Q: The target is a DUF6894 domain-containing protein from Hyphomicrobiales: MPRYFVDTDDGTTSVVDREGFEFADPGAARNAAIRALRDMAADSLPDGTSRTFRVAVRANARTLLYSATLIFEGHWEKGLPGAGN

The starting binder is a nanobody, numbered sequentially along its chain: QVQLQESGGGLVQAGGSLRLSCAASGNISGLYIMGWYRQAPGKEREFVAAILTGDYTSYADSVKGRFTISRDNAKNTVYLQMNSLKPEDTAVYYCASGSYEYWGQGTQVTVSS

Modelled complex:
């Protein structure tokens, strides 16, 4: 199976994948990256803080095949954070 | 700052099994890729296994089918189940983040023939 590299950024920490993972094709690698994007959001979004999550799929150190960004923006509308539980 | 602590190493006979644990503490944000590496005396550190988000795993050819990496996110712990151990698996085993920024102290695994 071909090897692809899945980089992640959860808004505070970026990780460059140096080992890679085997996938049947680039679409399978994309699906795994999207799954990682969802999991990063699940870890972070319960705190309500605005954040940007990013993933990238590379074929090698220099060839970017796919990237995705998930942006969450949240804010209190009429009051202080935490006051309206 | 992340701290990684390995445990579960020891002496085992060939054909036996061990389970290594790597507990992560501190600010664990961004540890979505974790891995195991090993270093035998006089040799370079080599890749063993990596895990992405719990579903996607990668293994060195020498351990495929014998070793299993897994992750318990509620405990911030990564595991390496090592089955069918061989003398060639003797090494200090390290867990590390995918960025290589954080490493554990290592745990000795010794497989006797």
């Amino acid at each position: 199976m071909p090897r692809y590299f899945v980089d992640t950024d959860d808004g505070t920490t970026s990780v460059v994948d140096r080992e890679g993972f085997e996938f049947a094709d680039p679409g399978a690698a994309r699906n795994a990256a999207i799954r990682a994007l969802r999991d990063m959001a699940a870890d972070s979004l319960p705190d309500g803080t605005s954040r940007t999550f990013r993933v990238a799929v590379r074929a090698n150190a220099r060839t970017l095949l796919y990237s995705a960004t998930l942006i969450f923006e949240g804010h209190w509308e009429k009051g202080l954070p935490g006051a309206g539980n | 700052q992340v701290q990684l602590q390995e445990s579960g190493g020891g002496l085992v006979q060939a054909g036996g099994s061990l389970r290594l644990s790597c507990a992560a503490s501190g600010n664990i944000s961004g540890l979505y890729i974790m891995g195991w590496y090993r270093q035998a005396p006089g040799k370079e550190r080599e890749f063993v296994a990596a895990i992405l988000t719990g579903d996607y795993t990668s293994y060195a050819d020498s351990v495929k089918g014998r070793f299993t990496i897994s992750r318990d996110n509620a405990k911030n712990t990564v595991y390496l189940q090592m089955n069918s151990l061989k003398p060639e698996d003797t090494a200090v085993y390290y867990c590390a983040s995918g960025s290589y920024e954080y490493w554990g102290q290592g745990t000795q695994v010794t497989v006797s023939s």

A: All structures and outcomes here are computed predictions, not measurements, and real binding may differ.

Q: If the binder takes Ser99→Asp, does it lose grip on the target?

A: No, its predicted grip tightens greatly. In CDR3, Ser99 only grazes target Val15 and Arg18, whereas Asp99 rests against Val15. Binder Gly98 and Tyr100 gain hydrogen bonds to the Arg18 backbone, though binder Ser58 loses its hydrogen bonds and Tyr32 leaves target Asp10. Aspartate may help by positioning the loop for backbone pairing. It enters the parent sequence.

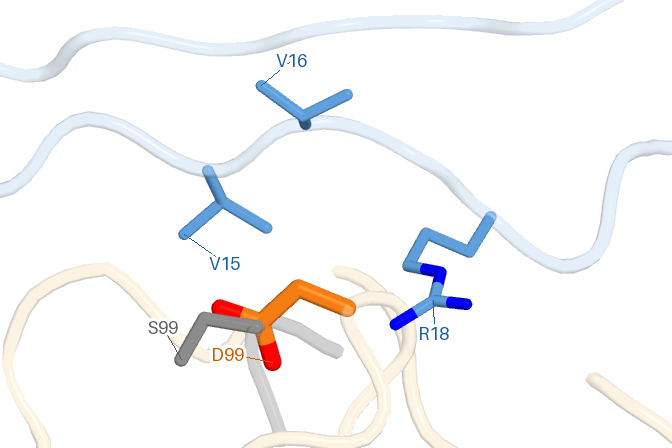
Ser99→Asp, with the old side chain gray, the new one orange, and target Val15, Val16 and Arg18 blue. Throughout, dashed lines are the polar contacts of just the one model drawn; the discussion ignores those that don't recur across predictions.

Q: I need a binder at least as good as the parent sequence. Does Gly98→Glu clear that bar?

A: No, it is predicted to fall far short. Binder Gly98 pairs backbone to backbone with target Arg18, and with glutamate there, no reliable binding arrangement emerges. Such a close approach probably leaves little room for a long, charged side chain.

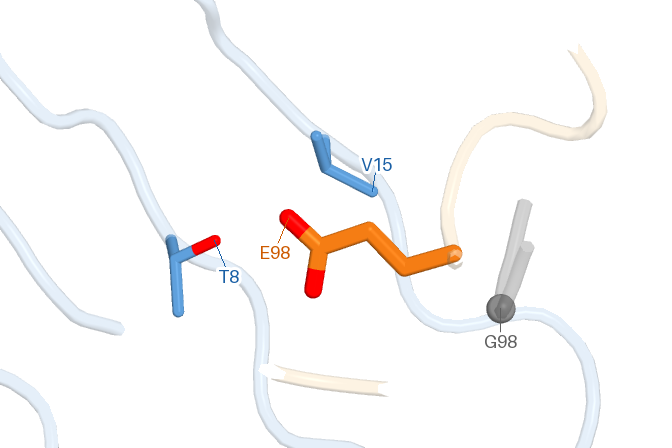
Gly98→Glu beside target Thr8 and Val15.

Q: How does Thr53→Leu alter the interaction?

A: The modelled interaction is diminished. In CDR2, Thr53 lies against target Ala36 and hydrogen-bonds to Asp39. Leucine touches both and reaches Arg35, but has no hydroxyl for that bond. Binder Tyr100 also loses its bond to the target backbone. These losses apparently outweigh gains that include a salt bridge from binder Asp55 to target Arg35.

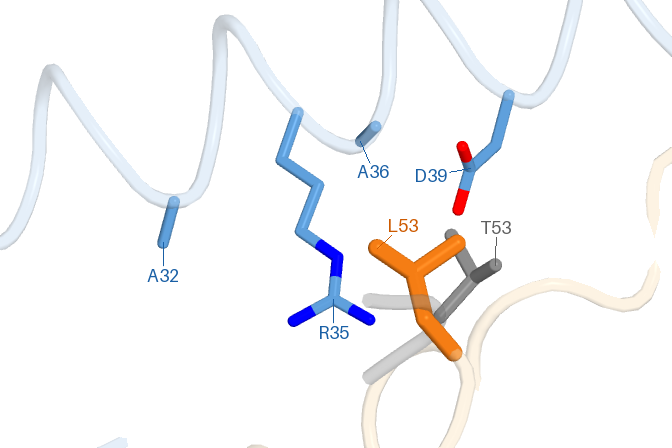
Thr53→Leu with target Ala32, Arg35, Ala36 and Asp39.

Q: Is binding increased, decreased or unchanged by Gly30→Ala + Ile51→Ala?

A: Sharply decreased in the prediction, with no dependable placement of the binder. In the parent sequence, the Gly30 backbone in CDR1 hydrogen-bonds to target Asp10, while Ile51 hardly meets target Phe21. Alanine might distort the first loop or remove internal support from the second, but the effects cannot be separated.

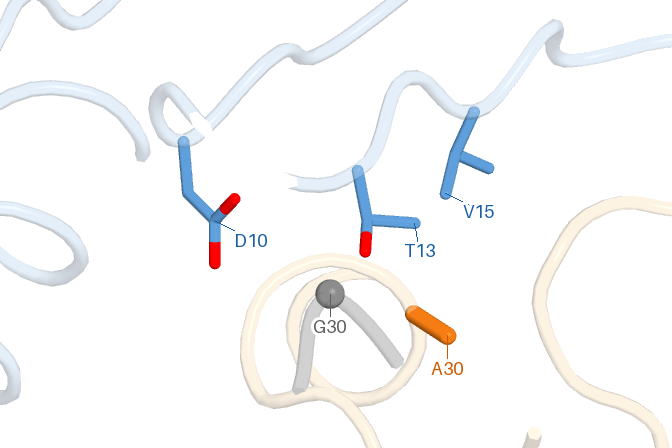
Gly30→Ala near target Asp10, Thr13 and Val15.

Q: Would Tyr32→Phe loosen the binder's hold?

A: Yes, its hold is expected to loosen. Tyr32 in CDR1 leans on target Met40 and hydrogen-bonds to Asp43. Phenylalanine keeps Met40 and adds contact with Asp39, but lacks the hydroxyl. This acidic neighborhood seems to prefer a ring that can donate a hydrogen bond.

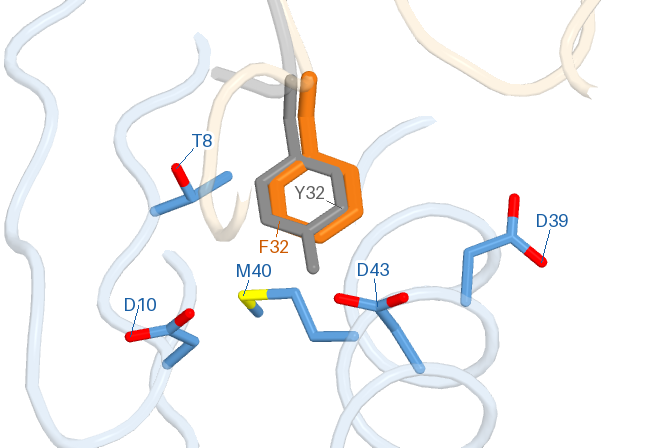
Tyr32→Phe among target Asp10, Asp39, Met40 and Asp43.

Q: Does Gly54→Lys + Tyr100→Gln at least match the parent sequence?

A: Yes, it is predicted to surpass it, and both edits carry forward. Gly54 skims target Arg35 and Asp39, while Lys54 finds no lasting partner. Gln100 stays against target Arg18 but gives up tyrosine's hydrogen bonds to Arg18 and Glu19. Binder Tyr32 switches its bond from target Asp43 to Asp10, and binder Leu52 gains contact with Ala36. These exchanges do not clearly explain the gain, or which edit supplies it.

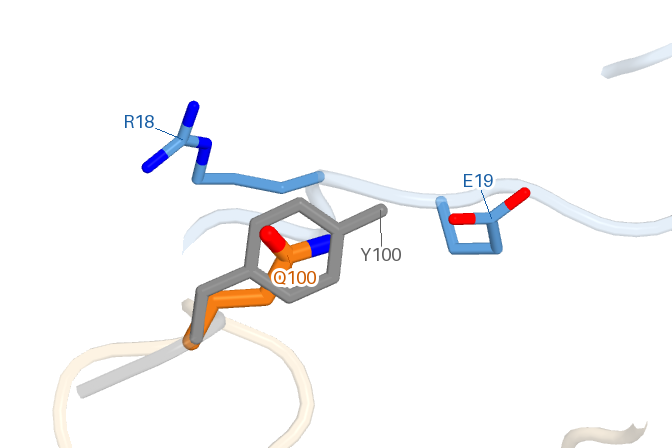
Tyr100→Gln beside target Arg18 and Glu19.

Q: What does Ile33→Leu + Ile51→Leu do to the interaction?

A: The computed interaction is greatly diminished. Ile33 sits against target Asp17 and Phe21, and leucine adds Thr8 and Val15. Position 51 remains marginal to the interface. Binder Thr53 loses its bond to target Asp39, and Tyr32 swings back from Asp10 to Asp43. Altered branching may displace neighboring residues, so extra contacts need not mean a better fit.

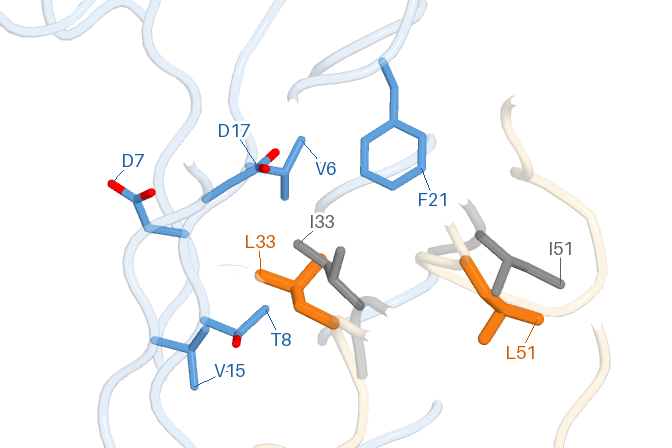
Ile33→Leu + Ile51→Leu with target Thr8, Val15, Asp17 and Phe21.

Q: How would you classify the effect of Leu52→Phe on binding?

A: As a large predicted decrease. Leu52 in CDR2 nestles among target Val6, Phe21, Ala32 and Ala36, and the phenylalanine candidate has no convincing docked position. The patch is hydrophobic, but a rigid ring is probably too large or poorly shaped for it.

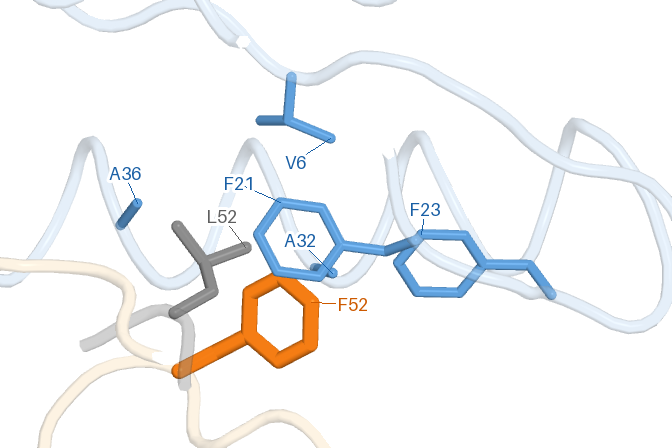
Leu52→Phe among target Val6, Phe21, Ala32 and Ala36.

Q: Would a candidate with Thr57→Ser + Ser58→Leu lose grip?

A: Yes, its modelled grip loosens. Position 57 only brushes target Phe21 either way. Leu58 keeps serine's contact with Phe21 and reaches Glu22, but the salt bridge from binder Lys64 to Glu22 disappears, as does the bond from binder Thr53 to Asp39. A greasy side chain may disturb this charged edge, though neither edit is isolated.

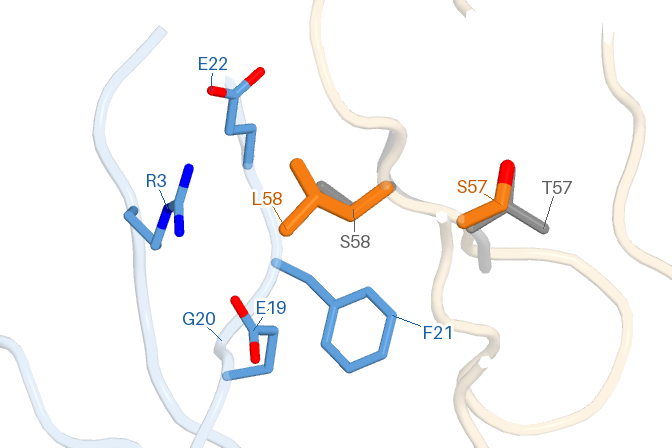
Thr57→Ser + Ser58→Leu near target Arg3, Phe21 and Glu22.

Q: Is Tyr32→Trp + Lys54→Gly + Asp55→Gly at least as good as the parent sequence?

A: Yes, it is predicted to be better, and it becomes the parent sequence. Trp32 keeps the hydrogen bond to target Asp10 and the contact with Met40, while its larger ring also covers Thr8 and Asp43. Gly54 again skims the target helix, and Gly55 gives up the salt bridge to Arg35. Binder Tyr56 shifts from Arg35 to Phe21, and both it and Ser58 bond to the target's Glu22 backbone. Broader packing and a more pliable CDR2 may both contribute.

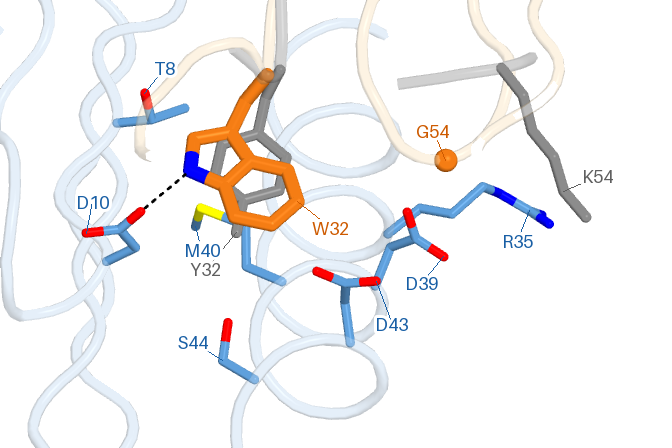
Tyr32→Trp + Lys54→Gly with target Thr8, Asp10, Arg35, Met40 and Asp43.

Q: How is the interaction affected by Leu52→Tyr + Thr53→Asn + Gly98→Asp?

A: It is expected to be much weaker, and no trustworthy complex emerges. The original residues supply hydrophobic packing around target Phe21, the bond to Asp39 and backbone pairing with Arg18. Crowding at binder positions 52 and 98 would fit the earlier single edits, but any of the three could contribute.

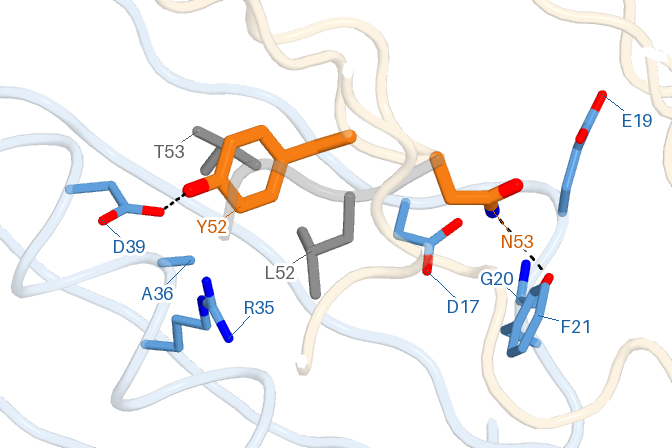
Leu52→Tyr + Thr53→Asn beside target Phe21, Arg35, Ala36 and Asp39.

Q: Does binding rise, fall or stay level with Ser29→Leu + Gly30→Ala?

A: Predicted binding falls steeply. Ser29 hydrogen-bonds to target Asp10 and Thr13, and the Gly30 backbone also bonds to Asp10. All these bonds vanish: Leu29 merely rests on Asp10, and Ala30 grazes Thr13 and Val15. Nonpolar contact seems a poor substitute on this polar target loop.

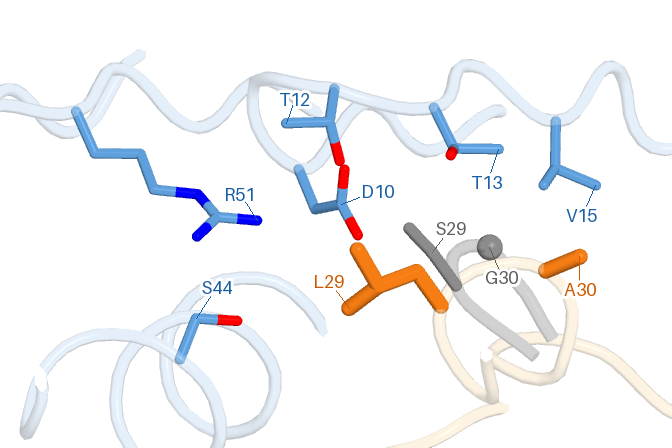
Ser29→Leu + Gly30→Ala with target Asp10, Thr13 and Val15.

Q: Would Thr53→Ser + Gly54→Glu + Ser58→Ile cost the binder any grip?

A: Yes, a great deal according to the prediction, which cannot place this candidate with confidence. Serine could in principle retain Thr53's bond to target Asp39, but Glu54 would bring negative charge near that aspartate, and isoleucine lacks the Ser58 hydroxyl suited to bonding with target Glu22's backbone. These remain possible causes only.

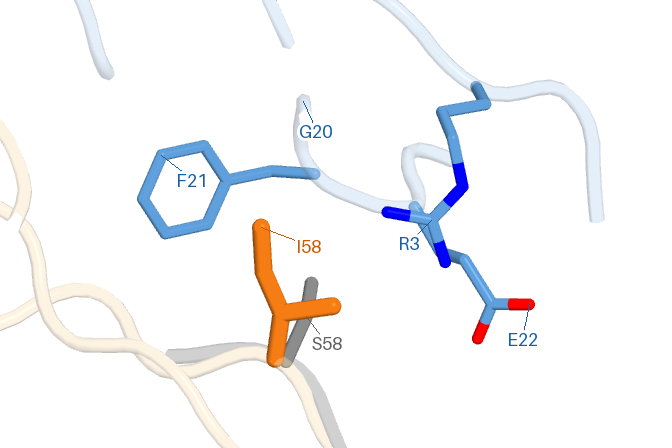
Ser58→Ile, with the candidate overlaid on the parent sequence's pose, near target Arg3, Phe21 and Glu22.

Q: Does Gly54→Lys alone meet the standard of the parent sequence?

A: No, it is computed to fall far below it. Glycine lightly touches target Arg35 and Asp39, and lysine only brushes Arg35. Binder Tyr56 moves from Phe21 back to Arg35, and both it and Ser58 lose their bonds to the Glu22 backbone. Lysine was part of an earlier improvement, when the binder had Tyr32 and Asp55, so its cost may depend on the surrounding loops, or Tyr100→Gln may have masked it.

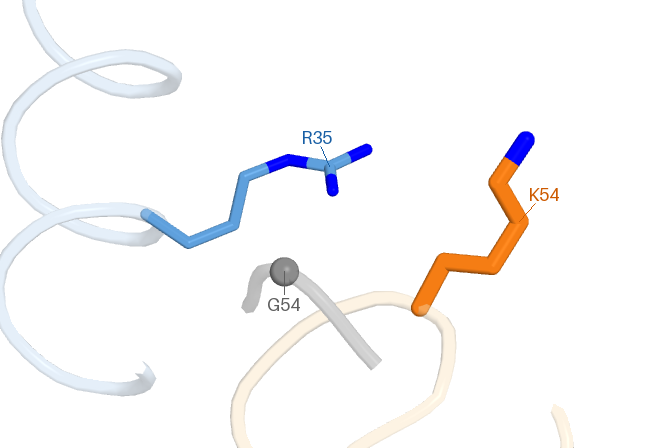
Gly54→Lys beside target Arg35, with the previous binder overlaid on the new pose.

Q: How does Ala50→Val + Leu52→Thr change the interaction?

A: The predicted interaction is severely diminished, leaving the binding geometry uncertain. Ala50 and Leu52 both lie against target Phe21 in the parent sequence. Valine might crowd that ring, while the shorter, more polar threonine might underfill the hydrophobic patch.

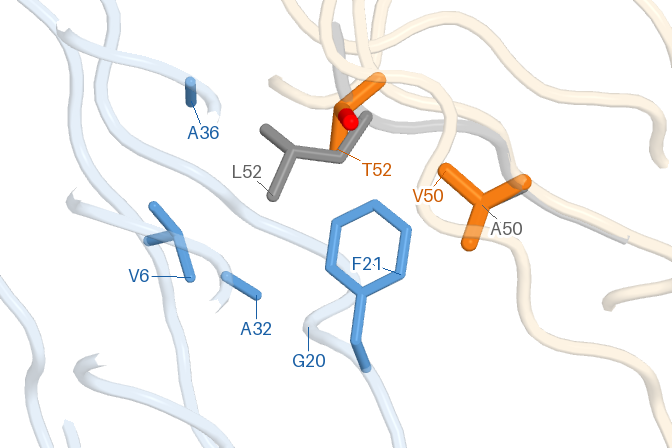
Ala50→Val + Leu52→Thr, overlaid on the parent sequence's pose, with target Val6, Phe21, Ala32 and Ala36.

Q: Is binding increased, decreased or unchanged with Gly30→Ala + Ile33→Val + Leu52→Val?

A: Greatly decreased, by prediction, with no credible docking. Gly30 normally bonds to target Asp10, while Ile33 and Leu52 both contact Phe21. The shorter valines may leave gaps, and alanine may strain CDR1, but their shares are unknown.

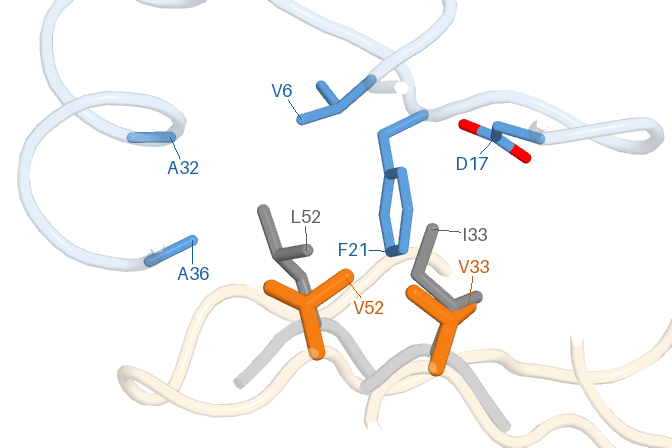
Ile33→Val + Leu52→Val, overlaid on the parent sequence's pose, near target Val6, Asp17 and Phe21.

Q: Which candidate is best overall?

A: The one carrying Tyr32→Trp + Asp55→Gly + Ser99→Asp + Tyr100→Gln, with position 54 back at glycine. It is predicted to bind far better than the starting nanobody: QVQLQESGGGLVQAGGSLRLSCAASGNISGLWIMGWYRQAPGKEREFVAAILTGGYTSYADSVKGRFTISRDNAKNTVYLQMNSLKPEDTAVYYCASGDQEYWGQGTQVTVSS

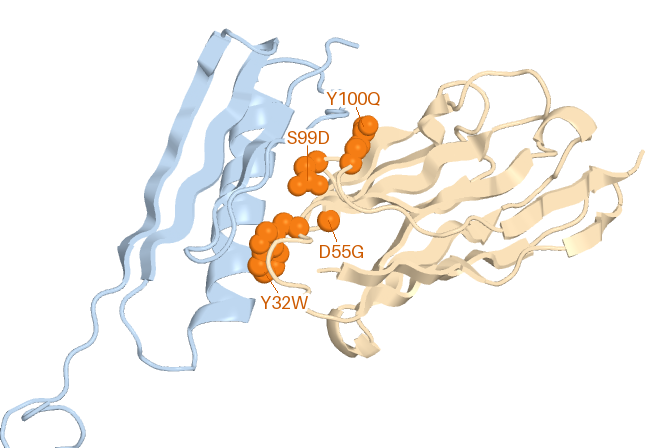
The final complex, with the target pale blue, the binder pale orange and side chains that differ from the start as orange spheres.

Q: What does this target want from a binder?

A: The predictions favor a closely fitted hydrophobic center: binder Ile33, Ala50, Leu52 and Tyr56 around target Phe21, with leucine at 52 also reaching Val6, Ala32 and Ala36.

Around it, they favor hydrogen-bond donors facing the target's acidic residues: Ser29, the Gly30 backbone and the broad ring of Trp32 at Asp10, Tyr37 at Glu19, and Thr53 at Asp39. Target Glu22 takes a backbone bond from Ser58 and a salt bridge from Lys64. In CDR3, they favor Gly98 pairing with the target's Arg18 backbone, alongside Asp99, the one edit that helps in isolation.

They disfavor larger or smaller replacements for binder Leu52, nonpolar substitutes for its hydrogen-bonding neighbors, and side chains at Gly30, Gly98 or, in the final loop, Gly54. The case for Gly30 is less certain, since it only ever changes alongside other residues.